Client: The target is a bacterial type I restriction modification DNA specificity domain-containing protein.

Target sequence: MEDLQLICDTYIEDLIKKEPLKALRPYIKSIDTRNKDGSVKLFQGVSNNKHFMTPKQIGKNIFSAKVVKKGQFAYNRATTRNGEKISIAYRTEDTCCVSSAYQVFEITKKDELLPEFLLMFFKRTEFDRYARFKSEGSAHEFFDFENMCRVKLPIPSIEKQEAIVTIYHTLEARKKINEQLKASIKPLCPVLMKGVVASMEIQTVES

Starting nanobody: DVQLVESGGGLVQPGGSLRLSCAASESISSVYSLAWYRQGPGEQRELVAVIYRFIGSDYADSVKGRFTISRDNAKNMVYLLMSNLRPEDTAVYYCNRLARTPWGQGTQVTVSS

Modelled complex:
């Protein structure tokens, strides 16, 4: 598992190193759609594990909430100095709202930049460090949309993007399966140990 | 190489529906993102819908809510279900691997009363 992960990470890093870097600016646009009529009822936040989640708190002003549609990214502009990862995710489900603290954007050149390739880049530790570093120079520790536009990444051909996405997806699927197996096994370990102890106690009493 | 063949076009009244089909010469739905494009008279070809391998689908703003892209990996088929059709949806529709050459023949959709 770790050997395969290292090989795949090395290949992806080598590709990034070999490709010319391009700024995101021509590939994305800011979206500022507000829930003015309150018609969008589903409120969500974005975790630092890079997915949408049920928020711990919903703000009082629901009409200023930003609408996030399927196919859009949302990230929390506020960063912290306490080591948190940037909270960014891609919306694959029905329309929701996020707090006004978030930035919403979408890819404009959809046949030149795959959203999963871009999401893969955002999930890297290197991006979390970059976003935090750029926000630390501001009075409010914000990673605003202008900072997002200045992000540079390799944007290879669609074919290469699809190949890289395949490698990444395979690794993530294996990690998820491993985590699910661990969660299923953990409850059984105490039961199995109790069974072993009970068997030993029965043998001791009988003998 | 991979061949993509479009079908299912026709003449339909405004408000009507059509389902376009895209047949692949080999099993490619699980390997590539697939898309529908269209080209109206005198216009440039534009992306209409895309279905990604792992994270769902996306649409041009002009068709969002009216069109649905889907795929059947077992049959090597991609579909575009078009609902509530308008005259401005009149075009030749193409199935493609995100603007890769060569393009297929396309299938004509004409929306008129």
């Amino acid at each position: 598992m770790e050997d395969l992960q290292l090989i795949c990470d090395t290949y992806i890093e080598d590709l990034i190193k070999k490709e010319p870097l391009k700024a995101l600016r021509p590939y994305i646009k800011s979206i500022d759609t507000r829930n003015k009529d309150g018609s969008v009822k589903l409120f969500q936040g974005v975790s630092n594990n890079k997915h949408f989640m049920t928020p711990k708190q919903i703000g009082k002003n629901i009409f200023s909430a930003k609408v996030v549609k399927k196919g859009q990214f949302a990230y929390n502009r506020a960063t912290t100095r306490n080591g948190e990862k940037i909270s960014i995710a891609y919306r694959t489900e029905d329309t929701c709202c996020v707090s006004s603290a978030y930035q919403v954007f979408e890819i404009t050149k959809k046949d030149e930049l795959l959203p999963e390739f871009l999401l893969m880049f955002f999930k890297r530790t290197e991006f979390d460090r970059y976003a935090r570093f750029k926000s630390e120079g501001s009075a409010h520790e914000f990673f605003d949309f202008e900072n997002m536009c200045r992000v540079k990444l390799p944007i290879p051909s669609i074919e290469k993007q699809e190949a890289i996405v395949t490698i990444y997806h395979t690794l993530e699927a294996r990690k998820k399966i491993n985590e699910q197996l661990k969660a299923s096994i953990k409850p059984l370990c105490p039961v199995l140990m109790k069974g072993v102890v009970a068997s030993m106690e029965i043998q001791t009493v009988e003998s | 190489d991979v061949q993509l063949v479009e079908s299912g076009g026709g003449l339909v009244q405004p408000g009507g529906s059509l389902r376009l089909s895209c047949a692949a010469s080999e099993s490619i739905s699980s390997v590539y993102s697939l898309a529908w494009y269209r080209q109206g008279p005198g216009e440039q070809r534009e992306l209409v819908a895309v279905i990604y391998r792992f994270i769902g689908s996306d649409y041009a703003d002009s068709v969002k809510g009216r069109f649905t892209i889907s795929r059947d990996n077992a049959k090597n088929m991609v579909y575009l279900l078009m609902s509530n059709l308008r005259p401005e949806d009149t075009a030749v529709y193409y199935c493609n691997r995100l603007a890769r050459t060569p393009w297929g023949q396309g299938t004509q959709v004409t929306v008129s009363s």

Consultant: Every structure and change in binding described here is computed rather than measured.

Client: The first round is Y52W, numbering sequentially along the chain. Tyr52, in CDR2, rests against the target's Leu114 and Pro115. True or false: the variant is predicted to bind less tightly than the reference, our best design so far.

Consultant: True, far less tightly. Trp52 keeps both contacts and reaches the target's Lys110, but the binder's Ser33 loses its backbone hydrogen bond to Glu162, and Leu98 leaves Asp111. The larger ring probably displaces its neighbors.

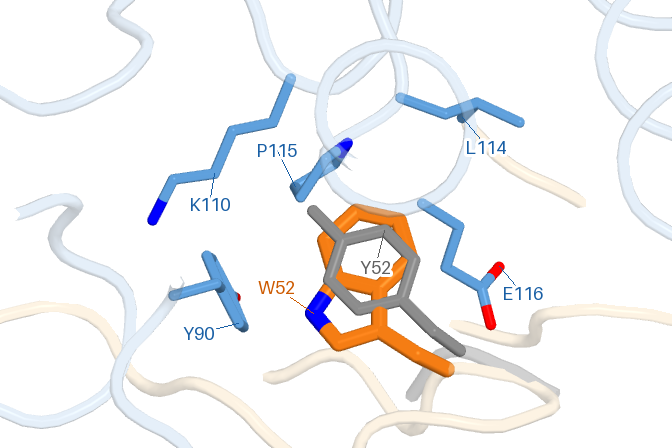
Y52W beside target Lys110, Leu114 and Pro115, with the old side chain gray, the new one orange and target residues blue. Here and below, any dashes link polar atoms that lie close in one sampled model; only those that persist from model to model count as bonds in the text.

Client: Next is I55R, also in CDR2. Ile55 lies against the target's Tyr90, Pro115 and Glu116. Is this variant a stronger predicted binder?

Consultant: No, about equivalent, so the reference stays. Arg55 touches the target's Thr92 and forms a salt bridge with Glu116, but leaves Tyr90 and Pro115. The charge pair may just offset the lost packing.

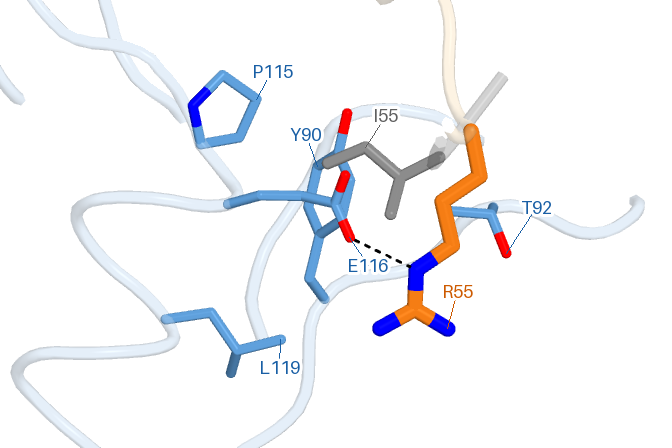
I55R near target Tyr90, Thr92, Pro115 and Glu116.

Client: V31S comes with F54V. Val31, in CDR1, grazes the target's Glu162, while Phe54, in CDR2, contacts Glu116, Val165 and His169. Tell me whether predicted affinity falls or rises.

Consultant: It falls. Ser31 still grazes Glu162, and Val54 retains only His169. Losing the ring is a plausible cause, though this round cannot separate the substitutions.

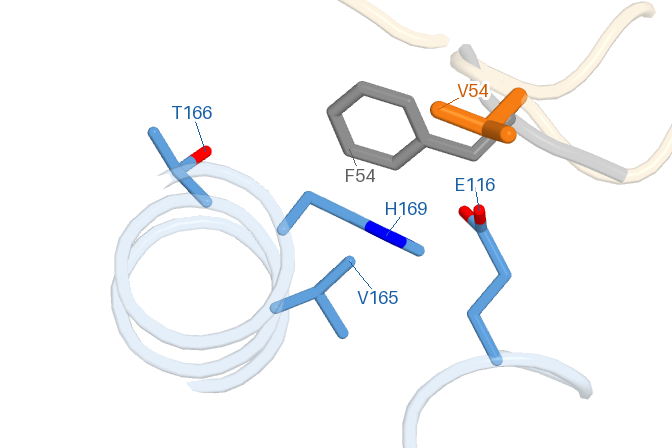
F54V with target Glu116, Val165 and His169.

Client: Y52I replaces the ring lying on the target's Leu114 and Pro115. True or false: modelled binding is weaker than the reference's.

Consultant: True, much weaker, and no reliable binding arrangement emerges. With tryptophan also faring poorly, the site seems to need tyrosine's particular shape and size.

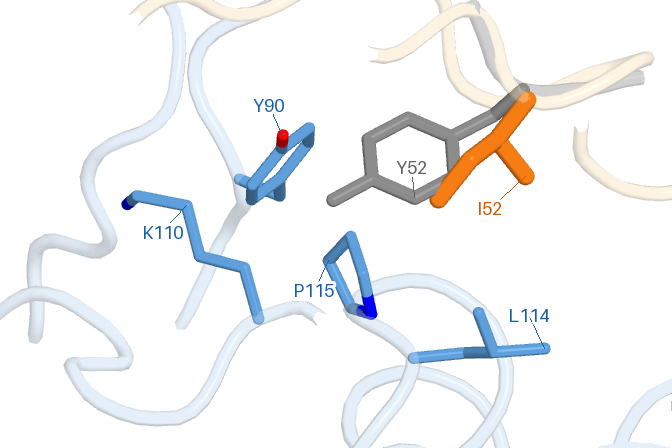
Y52I laid onto the reference's pose, near target Leu114 and Pro115.

Client: Now Y52F with R53Q. Tyr52 has those same contacts, and its neighbor Arg53 hydrogen-bonds to the target's Thr166 and the backbone of Glu162. Is stronger binding expected?

Consultant: No, far weaker. Phe52 keeps its contacts and Gln53 both hydrogen bonds, and each also reaches the target's Glu116. However, the binder's framework residues Tyr37 and Leu47 release Asp111 and Lys110. The missing hydroxyl or the missing positive charge could be responsible.

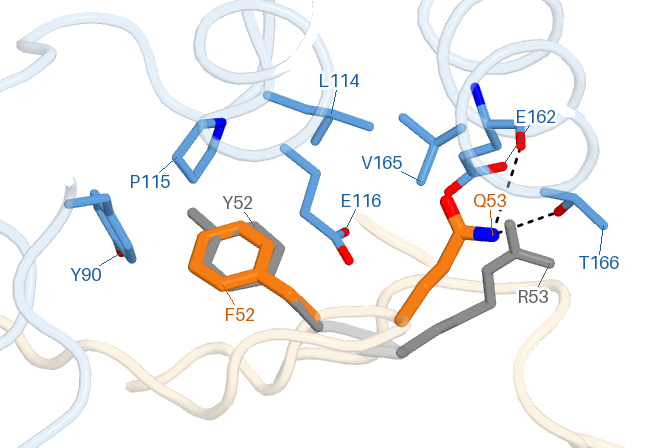
Y52F and R53Q among target Leu114, Pro115, Glu116, Glu162 and Thr166.

Client: I55K is paired with D58T. Ile55 sits on the target's Tyr90, Pro115 and Glu116, and Asp58, in CDR2, forms a salt bridge with Lys110. Does the prediction show affinity lost or gained?

Consultant: Lost, heavily, with no dependable placement on the target. Since position 55 tolerates arginine, I suspect the removal of Asp58's charge, but lysine may contribute too.

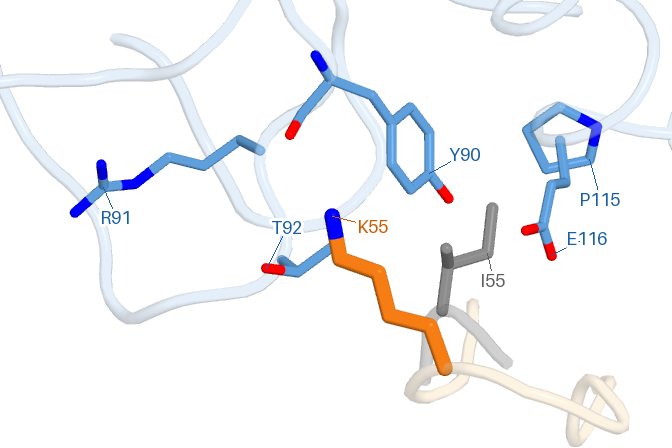
I55K laid onto the reference's pose, near target Tyr90, Pro115 and Glu116.

Client: Take S33Y with L98I. Ser33, in CDR1, hydrogen-bonds through its backbone to the target's Glu162, and Leu98, in CDR3, touches Asp111 and Ile158. True or false: predicted binding weakens.

Consultant: True. Ile98 keeps both contacts. Tyr33 leans on the target's Leu114 and Glu162 without the hydrogen bond, while the binder's Tyr52 loses Leu114 and Tyr37 loses Asp111. Crowding at 33 is possible, but neither substitution is isolated.

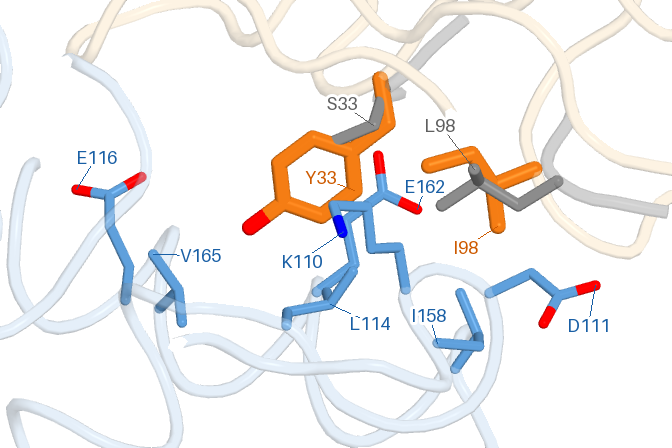
S33Y and L98I with target Asp111, Leu114, Ile158 and Glu162.

Client: Next come S33G and S57R. Ser33 has that bond to the target's Glu162, and Ser57, in CDR2, has no lasting target contact. Is this a stronger binder in the predictions?

Consultant: Yes, stronger, and it becomes the reference. Gly33 only brushes Glu162, and Arg57 makes no stable contact. The binder's Tyr32 now packs against the target's Leu114 and Val165 and hydrogen-bonds to Glu116, while Tyr52 gives up Leu114 and Phe54 keeps only His169. Glycine may let CDR1 settle differently, though this round alone cannot assign credit.

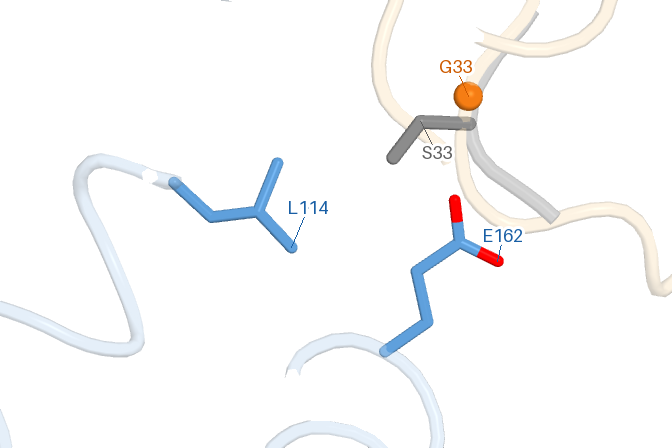
S33G near target Leu114 and Glu162.

Client: Now F54V alone, where Phe54 rests on the target's His169. Tell me which way computed affinity moves.

Consultant: Sharply down, and the model finds no convincing complex. Valine is probably too short to replace a flat ring against histidine.

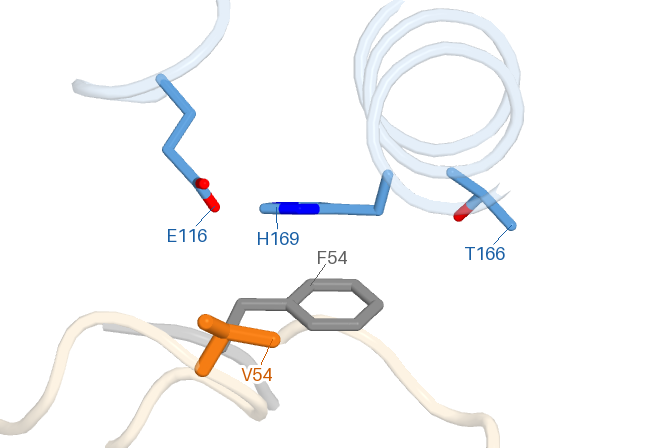
F54V near target Glu116, Thr166 and His169.

Client: G33S restores serine where glycine brushes the target's Glu162, leaving Arg57 in place. True or false: it is expected to bind less tightly than the reference.

Consultant: True, by a wide margin. Ser33 also just brushes Glu162, without its original hydrogen bond, and the binder's Ile55 loses Pro115. This isolates glycine as important, perhaps for its small size or backbone freedom.

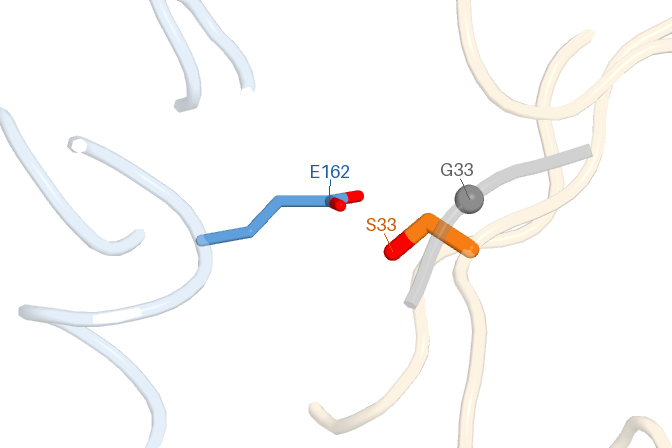
G33S beside target Glu162.

Client: F54Y is combined with A99V. Phe54 touches the target's His169, and Ala99, in CDR3, touches Asp111. Is the variant predicted to be stronger?

Consultant: Yes, and both substitutions enter the reference. Tyr54 stays on His169, and Val99 adds the target's Ile158, although the binder's Tyr37 and Leu98 lose Asp111. Extra hydrophobic packing could explain the gain, as could the new hydroxyl.

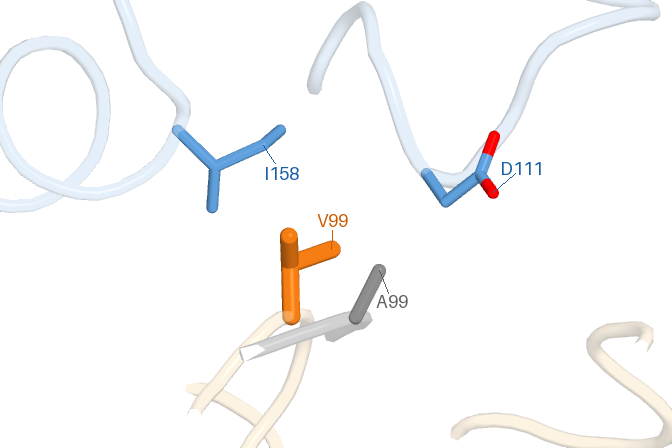
A99V with target Asp111 and Ile158.

Client: R57P changes a binder residue with no persistent target contact. Is affinity expected to drop or climb?

Consultant: It climbs, making this the reference. Pro57 has no persistent contact either, so contacts do not explain the result. Proline restricts the backbone and might steady CDR2.

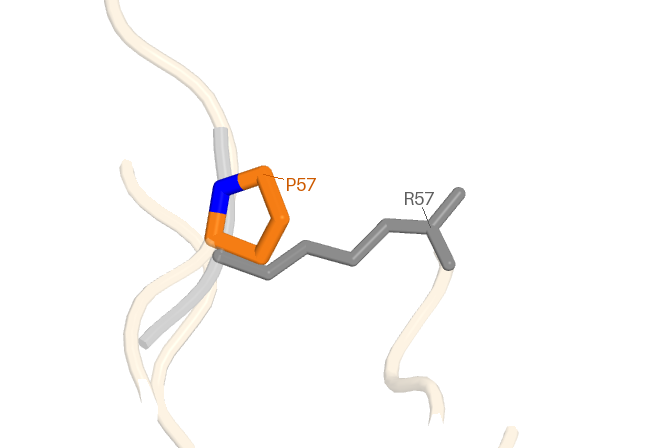
R57P, with no target residue close enough to draw.

Client: Then Y54T with I55T. Tyr54 lies on the target's His169, and Ile55 on Tyr90, Thr92, Pro115 and Glu116. True or false: modelled binding loosens.

Consultant: True, greatly. Thr54 touches His169 and hydrogen-bonds to Glu116, but Thr55 keeps only Tyr90 and Thr92, and the binder's CDR3 loses contacts with Asp111, Ile158 and Glu159. Two small polar side chains probably cover too little surface, despite new framework contacts.

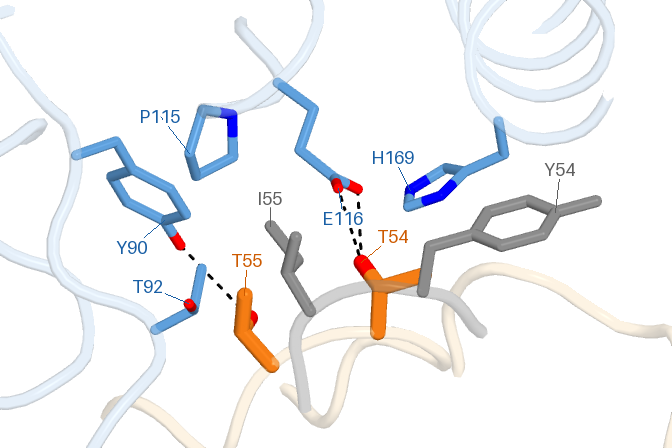
Y54T and I55T among target Tyr90, Thr92, Pro115, Glu116 and His169.

Client: Y54L puts leucine in place of the ring on the target's His169. Is it a stronger predicted binder than the reference?

Consultant: No, much weaker, with no trustworthy docked position. Hydrophobicity alone appears insufficient here.

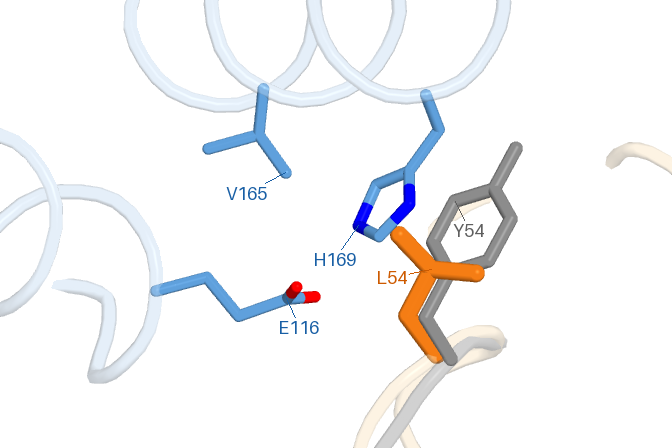
Y54L laid onto the reference's pose, near target Glu116, Val165 and His169.

Client: Consider Y54R with D58Y. Tyr54 contacts the target's His169, and Asp58 pairs with Lys110. Tell me whether computed affinity is lost or gained.

Consultant: A great deal is lost, and the binder's placement is uncertain. The variant removes both the ring at 54 and the charge at 58, and either could account for it.

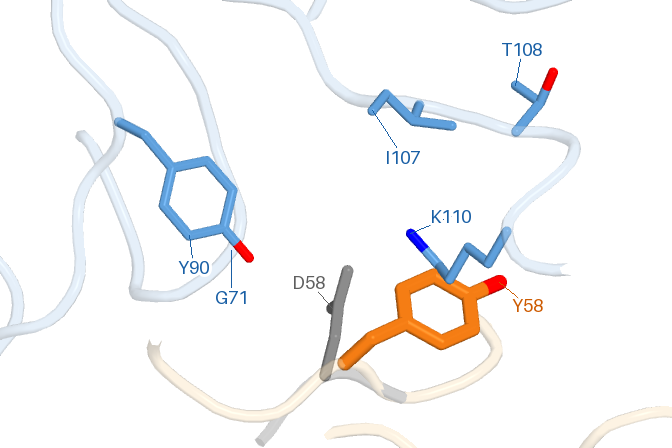
D58Y laid onto the reference's pose, near target Tyr90 and Lys110.

Client: Y54M offers a flexible side chain where tyrosine meets the target's His169. True or false: it is predicted to bind less tightly.

Consultant: True, far less, again without a credible bound arrangement. Like valine and leucine, methionine is hydrophobic but has no ring, which suggests that an aromatic face matters.

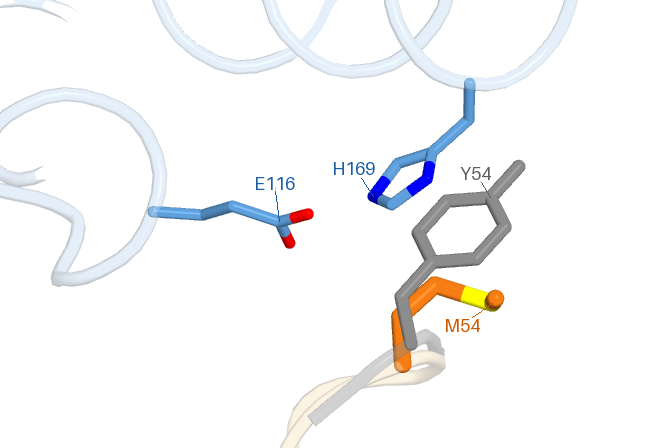
Y54M near target Glu116 and His169.

Client: Which design is best overall?

Consultant: The reference from the R57P round, carrying S33G, F54Y, S57P and A99V relative to the start. It is predicted to bind far better than the starting nanobody, with a confidently modelled interface.

Final sequence: DVQLVESGGGLVQPGGSLRLSCAASESISSVYGLAWYRQGPGEQRELVAVIYRYIGPDYADSVKGRFTISRDNAKNMVYLLMSNLRPEDTAVYYCNRLVRTPWGQGTQVTVSS

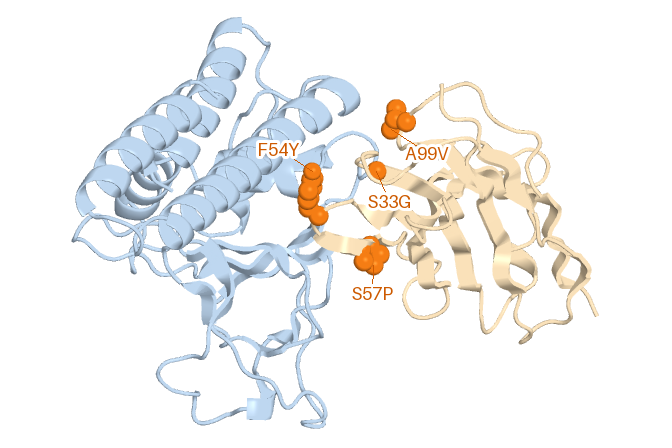
The final complex, with the target pale blue, the binder pale orange and side chains that differ from the start as orange spheres.

Client: What does this target want from a binder?

Consultant: The predictions favor packing against its helical residues, supported by charge pairs. The binder needs an aromatic ring at 54 against the target's His169, and tyrosine at 52 against Pro115. Glycine is favored at 33, beside Tyr32, which covers the target's Leu114, Glu162 and Val165 and hydrogen-bonds to Glu116. Binder position 55 suits a sizeable side chain: isoleucine spans the target's Tyr90, Thr92, Pro115 and Glu116, and arginine does about as well in the starting design. Proline is favored at 57 despite making no lasting contact.

In CDR3, hydrophobic Leu98 and Val99 meet the target's Ile158. The modelled salt bridges join binder Asp58 to target Lys110, Asp61 to Lys29, Lys64 to Glu106 and Arg100 to Glu162, although none is tested alone.

The predictions argue against non-aromatic residues at 54, replacing Tyr52, and serine or tyrosine at 33. They also favor keeping Asp58, with the caution that both variants lacking it carry a second substitution.